Shaping a nanobody to fit a Nudix hydrolase

The surface this nanobody covers belongs to a Nudix hydrolase domain-containing protein from Bacillales. Strands supply a mix of aromatic, aliphatic and charged side chains, helical positions add glutamates, and several loops complete the site. All structures and effects described here come from computation, not from experiment.

Target sequence: MSYHIRVRAGAIIIENGRILLTEYNDPRRGVVYDFPAGGVEPKETIMETVKREAKEEACVDVEVGPLAFVYEYEPQLNGEKFGPTHTLVMMFDCTLQNGTVARMPEKPDHNQTAVKWLPLEQLNDIQLYANIGKQIQDYAINKRNIDLIEEYKL

Starting nanobody: QVQLQESGGGLVQAGGSLRLSCAASGSITSINDFGWYRQAPGKEREQVAGITSDGSTNYADSVKGRFTISRDNDTVYLQMNSLKPEDTAVYYCAAFELLESGFLRYISYWGQGTQVTVSS

Structure prediction before any mutation:
């Protein structure tokens, strides 16, 4: 197949009005924030991806809850501002398992400088790799989500 | 870690042709995608053409049928035919390294640009 959509999955982790974010020192943009997330790998389920990425990027073990939202980057409609790869990002509402404390991994990802809890109110005042701060704030209030149906669990 | 150098720009009459080249060097094994972009004075930079690692191509509507992007190893080309004065701009080569971690993290690399001027 000569065309496909790349799928990513990640964690929205909100506690006490704060969200867990990863921080980067981007060479062109300066300090930019992102979520624990990444590409789905071969032979891995989407929920396994969420758990793996949360552990790799923020050293947390998470319980994966419902699907909070799906984000689409369609390159042609967006002038390829993030490159030519058509991408879907599936974000799940997650909670920390007992005994888990977020911290920088020993092998941080490219340009990662921190793992931080930030107040939801600050999301419109910081740089995010995707400008979805308002959507996150709305989700935190309304909690409108849906279930992921997985064939193997039926 | 990736350097891009454009060449092939210049002055050309309307209806003419130019071929731009972009030589990539450095740690290029991690590069997924390349693109050509342009910026006219007082305007925002816009995408002209893109080519993915699997060879798929895409084009802005304003150049479709006139421009062709291609890749030969570490060199990316833009063949520009039937040029119009509206094509006058600085043309930039860009490369994209899509990172596996993060929501939508990528690294972009840009050349210095090459001027294309189309006279009527």
């Amino acid at each position: 197949m000569s065309y496909h959509i790349r799928v990513r999955a990640g964690a929205i982790i909100i506690e006490n009005g704060r969200i867990l974010l990863t921080e980067y020192n981007d060479p062109r943009r300066g300090v930019v924030y992102d979520f624990p997330a990444g590409g789905v790998e071969p032979k891995e389920t989407i929920m396994e991806t969420v758990k793996r990425e949360a552990k790799e990027e923020a050293c947390v073990d998470v319980e994966v809850g419902p699907l909070a939202f799906v984000y689409e980057y369609e390159p042609q409609l967006n002038g390829e501002k993030f490159g030519p790869t058509h991408t879907l990002v599936m974000m799940f509402d997650c909670t920390l398992q007992n005994g888990t404390v977020a911290r920088m991994p020993e092998k941080p990802d490219h340009n990662q400088t921190a793992v931080k809890w930030l107040p939801l109110e600050q999301l419109n005042d910081i740089q995010l790799y995707a400008n979805i701060g308002k959507q996150i704030q709305d989700y935190a209030i309304n909690k409108r989500n849906i279930d992921l149906i997985e064939e193997y669990k039926l | 870690q990736v350097q891009l150098q454009e060449s092939g720009g210049g002055l050309v009459q309307a209806g003419g042709s130019l071929r731009l080249s972009c030589a990539a060097s450095g740690s290029i094994t991690s590069i997924n995608d390349f693109g050509w972009y342009r910026q006219a004075p007082g305007k925002e930079r816009e995408q002209v053409a893109g080519i993915t690692s699997d060879g798929s191509t895409n084009y802005a509507d304003s150049v479709k049928g006139r421009f062709t992007i291609s890749r030969d190893n570490d060199t990316v080309y833009l063949q520009m035919n039937s040029l119009k004065p509206e094509d006058t701009a600085v043309y930039y080569c860009a490369a994209f390294e899509l990172l596996e971690s993060g929501f939508l993290r990528y690294i972009s690399y840009w050349g210095q640009g090459t001027q294309v001027t189309v006279s009527s």

Each variant is made from the current lead, initially the starting nanobody, and compared with it. Replacements are always in the binder, most of them in CDR3, its third binding loop.

What happens with F96Q and F103Y, which make two CDR3 phenylalanines more polar? The starting nanobody cannot be placed reliably on the target, so their contacts are unknown.

Result: The variant is a poorer predicted binder and is dropped. Its placement is also uncertain, leaving no contacts to explain why.

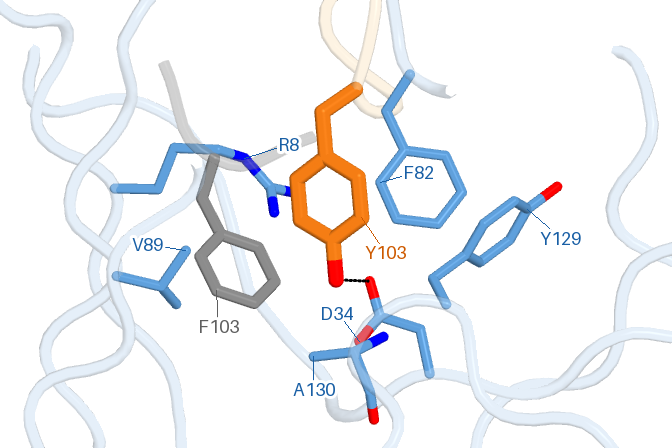
F103Y in an overlay near target R8, D34 and V89, with the old side chain gray, the new one orange and target residues blue. In every panel, a dashed line is a polar contact in that particular model; the text counts only contacts that most of the models share.

What about D33E, which lengthens an acid in CDR1, together with L98P, which constrains the CDR3 backbone? Neither original residue has known contacts.

Result: The pair is predicted to be neutral and is not kept. The binding geometry remains unresolved.

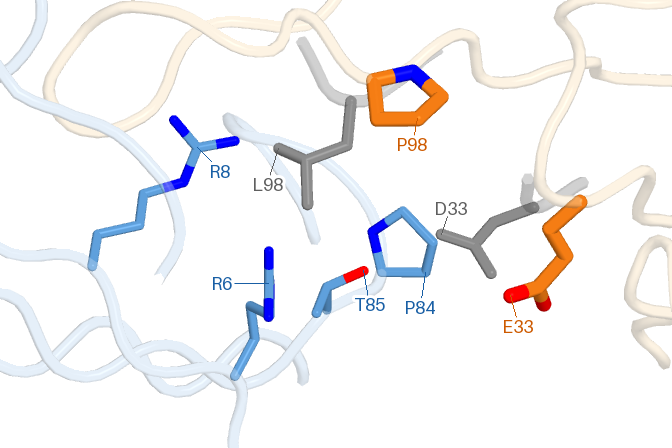
D33E and L98P with target R6, R8, P84 and T85.

How does CDR3 respond to G102Y and Y106R, which add a ring at one position and trade a ring for a positive charge at another? Again, the original contacts are unknown.

Result: Predicted affinity is lower, with no dependable structure to suggest a cause. The starting nanobody remains the current lead.

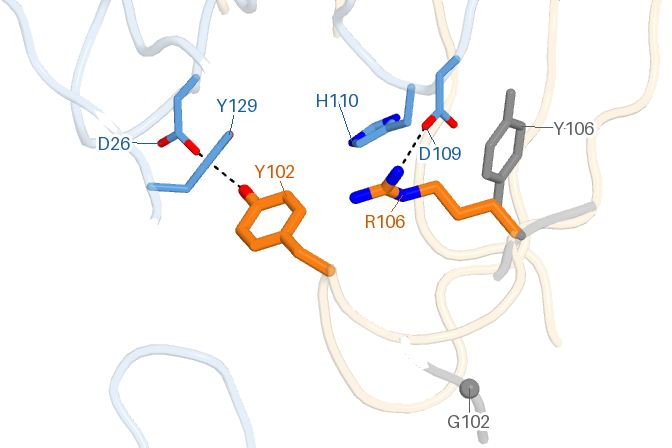
G102Y and Y106R in an overlay with target D26, D109, H110 and Y129.

What if L99R introduces a positive charge while F103M exchanges a rigid ring for a flexible hydrophobic chain? These CDR3 residues also have no established partners.

Result: This is a far better predicted binder and becomes the current lead, now with a well-defined placement. Binder R99 forms a salt bridge with target D109 and hydrogen-bonds to target H110. Binder M103 nestles among target F35, Y71, V89, M91, A130 and I132, while its backbone bonds to target R8 and D34. Charge pairing and a well-filled hydrophobic pocket plausibly anchor the loop, though the two contributions cannot be separated.

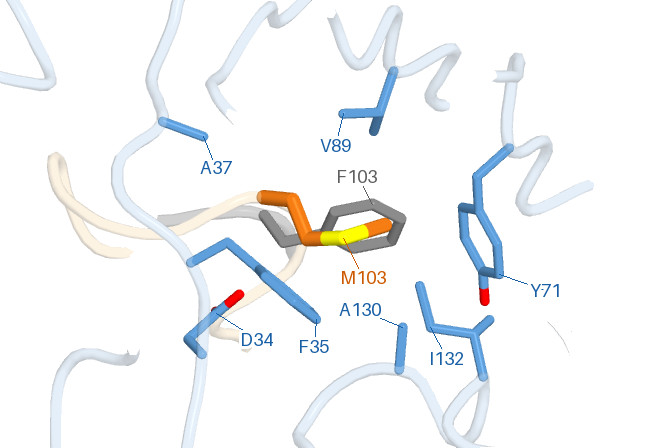
F103M among target F35, Y71, V89, A130 and I132.

What follows from D33G, F96Y, L98V and R105K together? Binder D33 touches target P84 and hydrogen-bonds to T85, binder F96 rests against target F82 and G83, and binder L98 lies along target R6 and R8. Binder R105 contacts target Y24 and Y129, pairs with D109 and bonds to the H110 backbone.

Result: The set is computed to be strongly unfavorable. Binder G33 and V98 make no lasting contact, Y96 keeps only target G83, and K105 merely grazes target R8. The nanobody shifts, perhaps because several supports shorten at once.

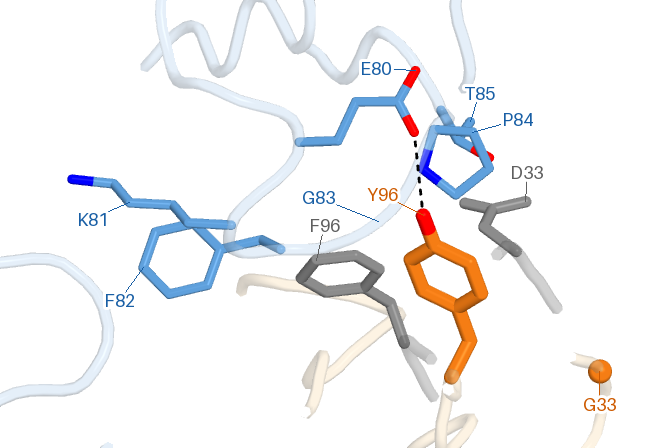
F96Y and D33G beside target F82, G83, P84 and T85.

What does reversing a charge with R99E do, alongside the charge-preserving R105K? Both binder arginines form salt bridges with target D109 and hydrogen bonds with target H110.

Result: Predicted affinity is much lower, and the variant has no reliable placement. A likely cause is an acid facing target D109, although the lysine may contribute.

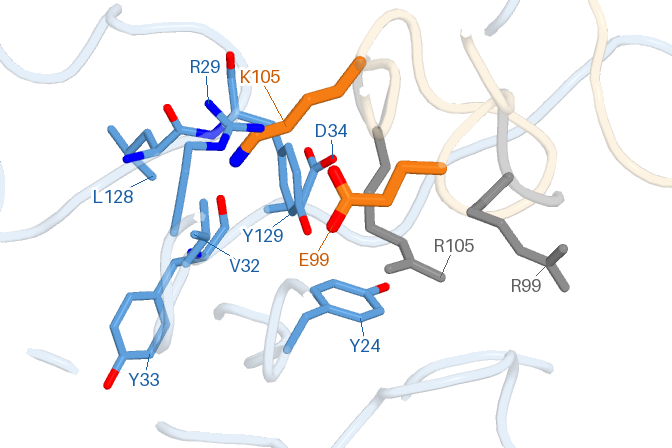
R105K and R99E in an overlay with target Y24, D34 and Y129.

How do S56F, E97D, L104F and Y106P fare? Binder S56, in CDR2, brushes target S2, and binder E97 has no stable partner. Binder L104 sits among target Y71, Y73, F82, T87 and A130, while binder Y106 touches target F82 and hydrogen-bonds to T87.

Result: The combination is predicted to be beneficial, and all four replacements enter the current lead. Binder F56 meets target Y3, binder F104 lies against target Y71, Y73, F82 and T87, and binder P106 keeps the contact with target F82. Binder D97 has no steady partner at this stage. Placing rings against the target's aromatic residues may explain the gain, but no single replacement can claim it.

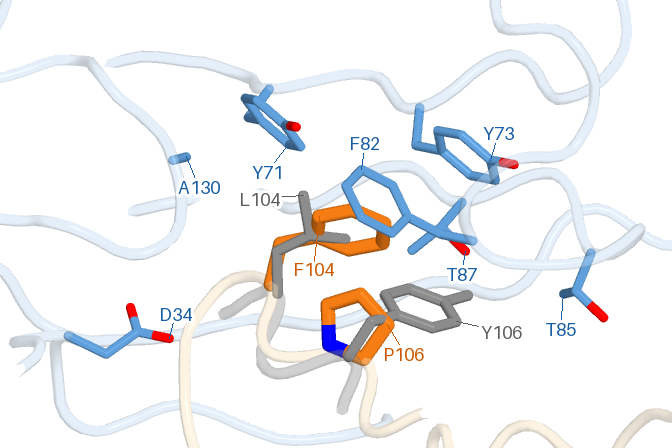
L104F and Y106P with target Y71, Y73, F82 and T87.

What does R105P do on its own? In the current lead, this arginine leans on target Y24 and Y129 and hydrogen-bonds to the backbone of target H110.

Result: Predicted affinity is much higher, and the variant becomes the current lead. Binder P105 contacts target F82 and Y129. Binder R99 gains a salt bridge with target D34, contact with Y129 and a backbone bond to R8, although binder L98 and E100 each lose a backbone bond. Proline restricts backbone rotation, so it probably holds CDR3 in a shape that suits the site.

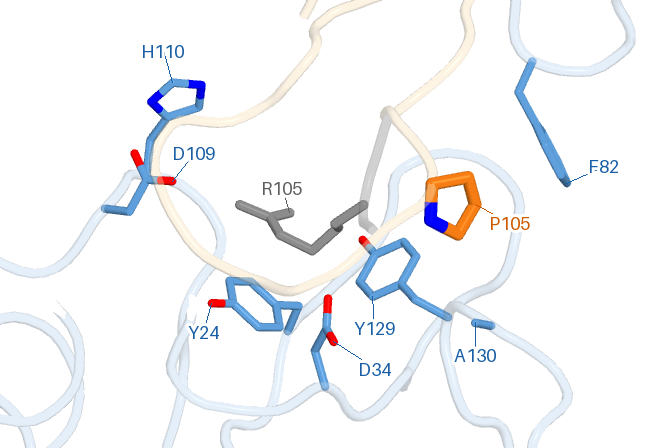
R105P with target Y24, D34, F82, H110 and Y129.

What is the effect of adding a hydroxyl with F56Y and removing a ring with F96L? Binder F56 lies against target Y3, and binder F96 against target F82 and G83.

Result: The pair is predicted to be very harmful, and the binding geometry becomes uncertain. Leucine may cover the target loop less well than a flat ring, but there are no contacts to confirm this.

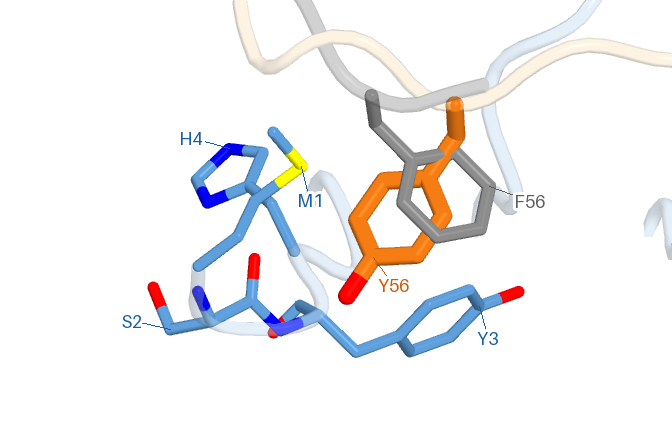
F56Y near target M1, S2, Y3 and H4.

What if one ring is removed by F56S and another added by P106F? Binder F56 touches target Y3, and binder P106 touches target F82.

Result: The exchange is computed to be unfavorable. Binder F106 reaches target Y73 and T87 as well as F82, but binder S56 has no lasting contact. The wider reach apparently fails to make up for losing the target Y3 contact, the proline's stiffness, or both.

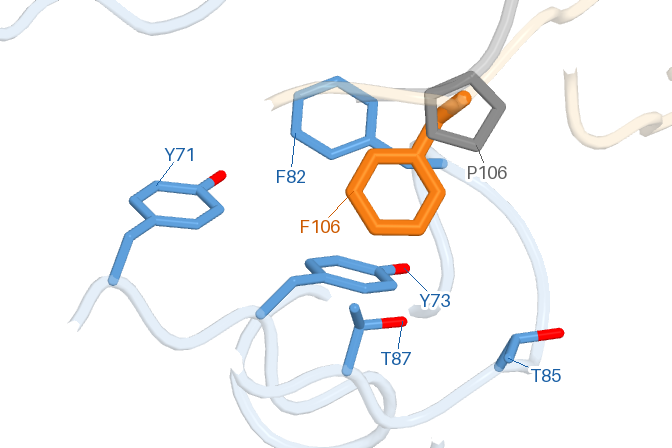
P106F beside target Y71, Y73, F82 and T87.

How do D33S and F104M affect the interface? Binder D33 meets target P84 and hydrogen-bonds to T85. Binder F104 sits among target Y71, Y73, F82 and T87, with its backbone bonded to that of A130.

Result: The variant is a much poorer predicted binder. Binder S33 keeps target P84 but loses the T85 bond, and binder M104 keeps its partners except target F82. Either loss could matter.

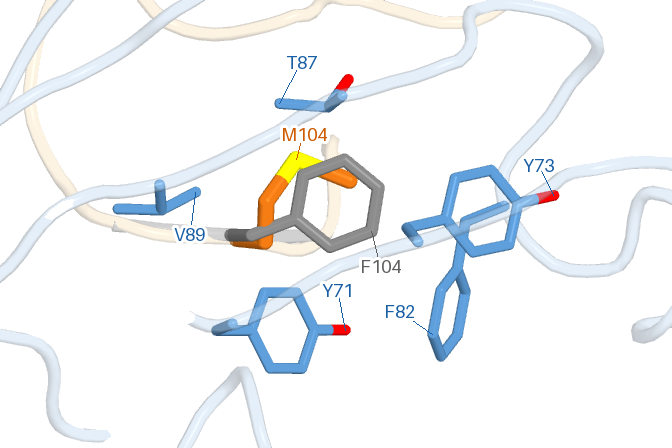
F104M with target Y71, Y73, F82, T87 and V89.

And F104V alone, which puts a small branched side chain in that same cluster of target Y71, Y73, F82 and T87?

Result: This replacement is predicted to be strongly deleterious. Valine touches target Y71, F82 and Y129 but loses Y73, T87 and the backbone bond to A130. Binder R99 also loses its hold on target R8, D34 and Y129, suggesting that the large ring both fills the cluster and positions the rest of the loop.

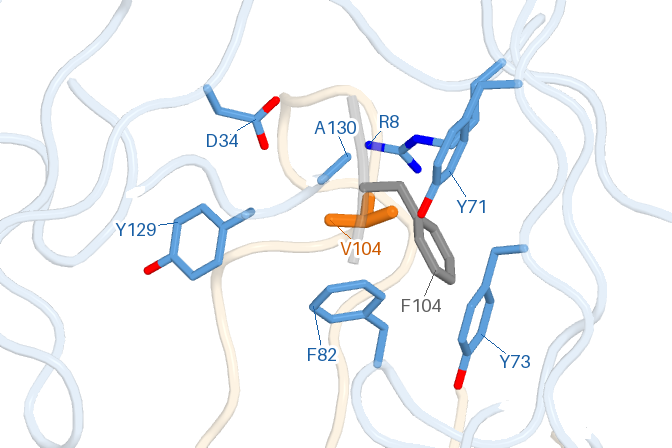
F104V with target Y71, Y73, F82, Y129 and A130.

What comes of P105L with Y109T? Binder P105 rests against target F82 and Y129, and binder Y109 against target P27.

Result: Predicted affinity is lower. Binder L105 keeps the proline's partners, while T109 loses touch with the target. Backbone bonds from binder L98, S101 and F104 also disappear, which fits a shaping role for proline, though the missing tyrosine may count too.

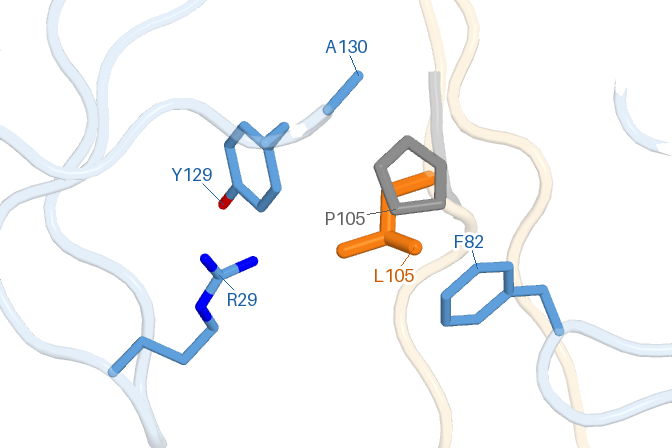
P105L near target R29, F82, Y129 and A130.

What happens when F34L, F56Y, F96Y and L98N alter all three binding loops? Binder F34 only skims target P84, binder F56 meets target Y3, and binder F96 covers target F82 and G83. Binder L98 contacts target R6 and T85 and bonds through its backbone to R8.

Result: The set is computed to be highly unfavorable, with no trustworthy placement to show why. As with F56Y and F96L earlier, the effects at binder positions 56 and 96 cannot be told apart.

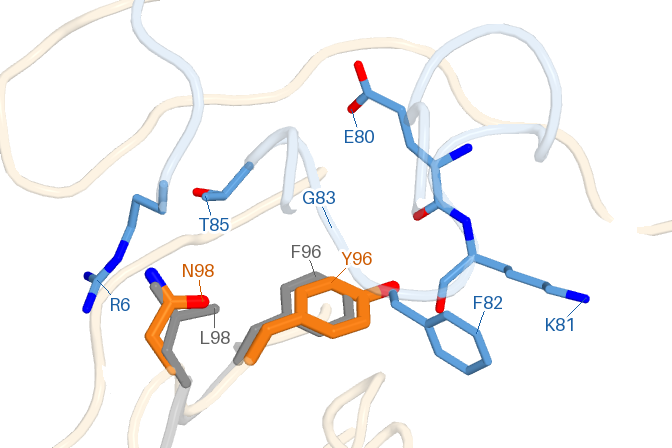
F96Y and L98N in an overlay with target R6, F82, G83 and T85.

How does another proline, S101P, fare together with F104L? Binder S101 hydrogen-bonds to target R8, Y24 and D109 and touches E57, while binder F104 occupies the cluster around target Y71, Y73 and F82.

Result: The pair gives a far poorer predicted binder. Binder P101 still touches target Y24, E57 and D109 but makes none of the serine's hydrogen bonds, and binder L104 lacks the contact with target T87. Binder R99 loses its partners too. Proline has neither a hydroxyl nor a backbone NH, so it probably suits this polar spot badly, though the leucine may share the blame.

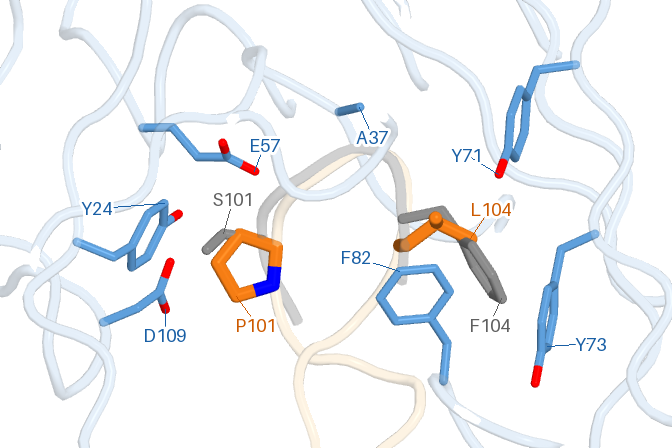
F104L and S101P with target Y24, E57, Y71, Y73 and D109.

What about S30D, G50V, N58S and G102I? Binder S30 lightly touches target H110, binder G50 grazes target E80 and P84, and binder N58 hydrogen-bonds to target E80. The backbone of binder G102 bonds to target R8, E57 and A37.

Result: These replacements are predicted to be severely harmful, and the nanobody can no longer be placed with confidence. Isoleucine may not fit where glycine brings the backbone so close to the target, but the other three changes could also be responsible.

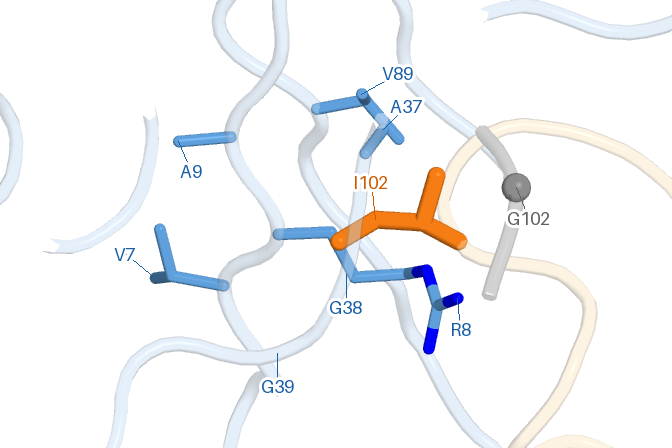
G102I in an overlay with target R8, A37, G38 and G39.

What do D33E, F56S, E100D and P105R do together? Binder D33 engages target P84 and T85, binder F56 meets target Y3, and binder P105 touches target F82 and Y129. Binder E100 sits near the like charge of target D109.

Result: Predicted affinity is far lower. Binder E33 loses the bond to target T85, and S56 only brushes target S2. Binder D100 gains contacts with target R8 and H110 but stays near D109. Binder R105 reaches target Y24, D34, H110 and Y129, while binder R99 loses its salt bridge. Given the effect of R105P alone, undoing it probably explains part of the drop.

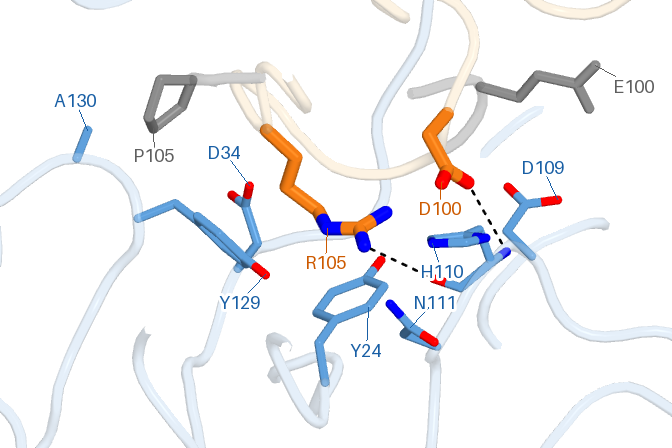
E100D and P105R with target Y24, D34, D109, H110 and Y129.

What if F56S, E100D and P105R, starting from those same contacts, come with R99L instead? Binder R99 pairs with target D34, lies against Y129 and bonds through its backbone to R8.

Result: This too is computed to be strongly unfavorable. Binder L99 keeps the backbone bond and touches target H110 but cannot form a salt bridge. Binder S56, D100 and R105 hydrogen-bond to target S2, R8 and H110 respectively. However, binder L98 and F104 lose their backbone bonds to target R8 and A130, and binder M103 loses target V89, suggesting a less well seated loop.

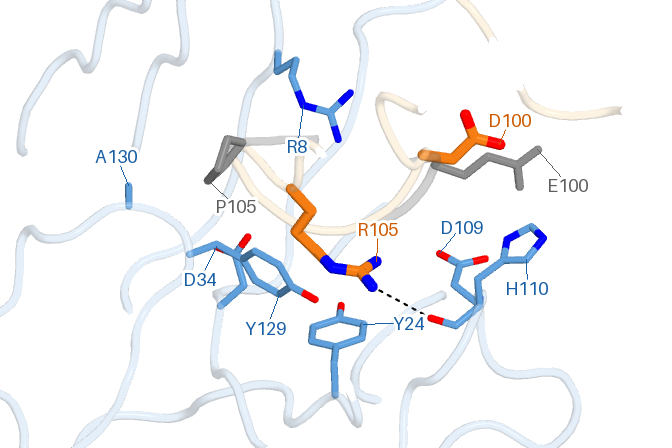
E100D and P105R with target R8, Y24, D34, H110 and Y129.

The best design overall is the lead established by R105P. It carries S56F, E97D, L99R, F103M, L104F, R105P and Y106P, has a confidently modelled interface, and is a far better predicted binder than the starting nanobody.

Final sequence: QVQLQESGGGLVQAGGSLRLSCAASGSITSINDFGWYRQAPGKEREQVAGITSDGFTNYADSVKGRFTISRDNDTVYLQMNSLKPEDTAVYYCAAFDLRESGMFPPISYWGQGTQVTVSS

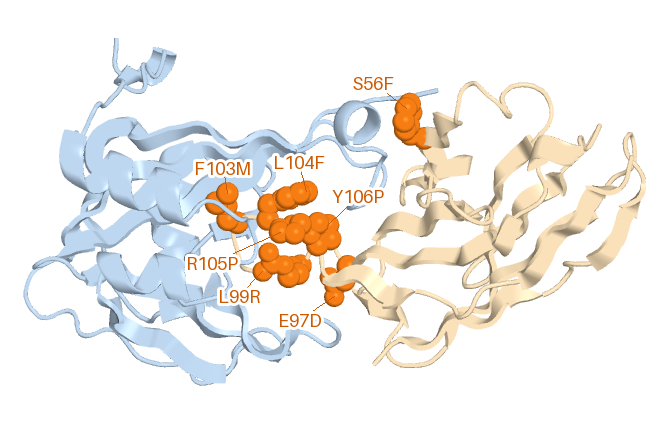
The whole final complex, with the target pale blue, the binder pale orange and side chains that differ from the start as orange spheres.

Against this target, the predictions favor an interface carried by binder positions 98 to 106. They favor flexible, hydrophobic methionine at 103 for the pocket around target F35, V89 and M91, phenylalanine at 104 against target Y71, Y73 and F82, and proline at 105, probably to shape the loop. The evidence is most direct at 104 and 105, where single replacements have large effects. Combined replacements support arginine at 99 near the target's acids, a hydrogen-bonding serine at 101, glycine at 102 and proline at 106.

Around that core, the predictions favor keeping binder D33 bonded to target T85, phenylalanines at 56 and 96 against target Y3 and F82, and leucine at 98 along target R6. They argue against a small side chain at 104 and, less certainly, against an acid at 99, proline at 101 or bulk at 102. New contacts elsewhere are not expected to help much when they come at the cost of the loop's fit.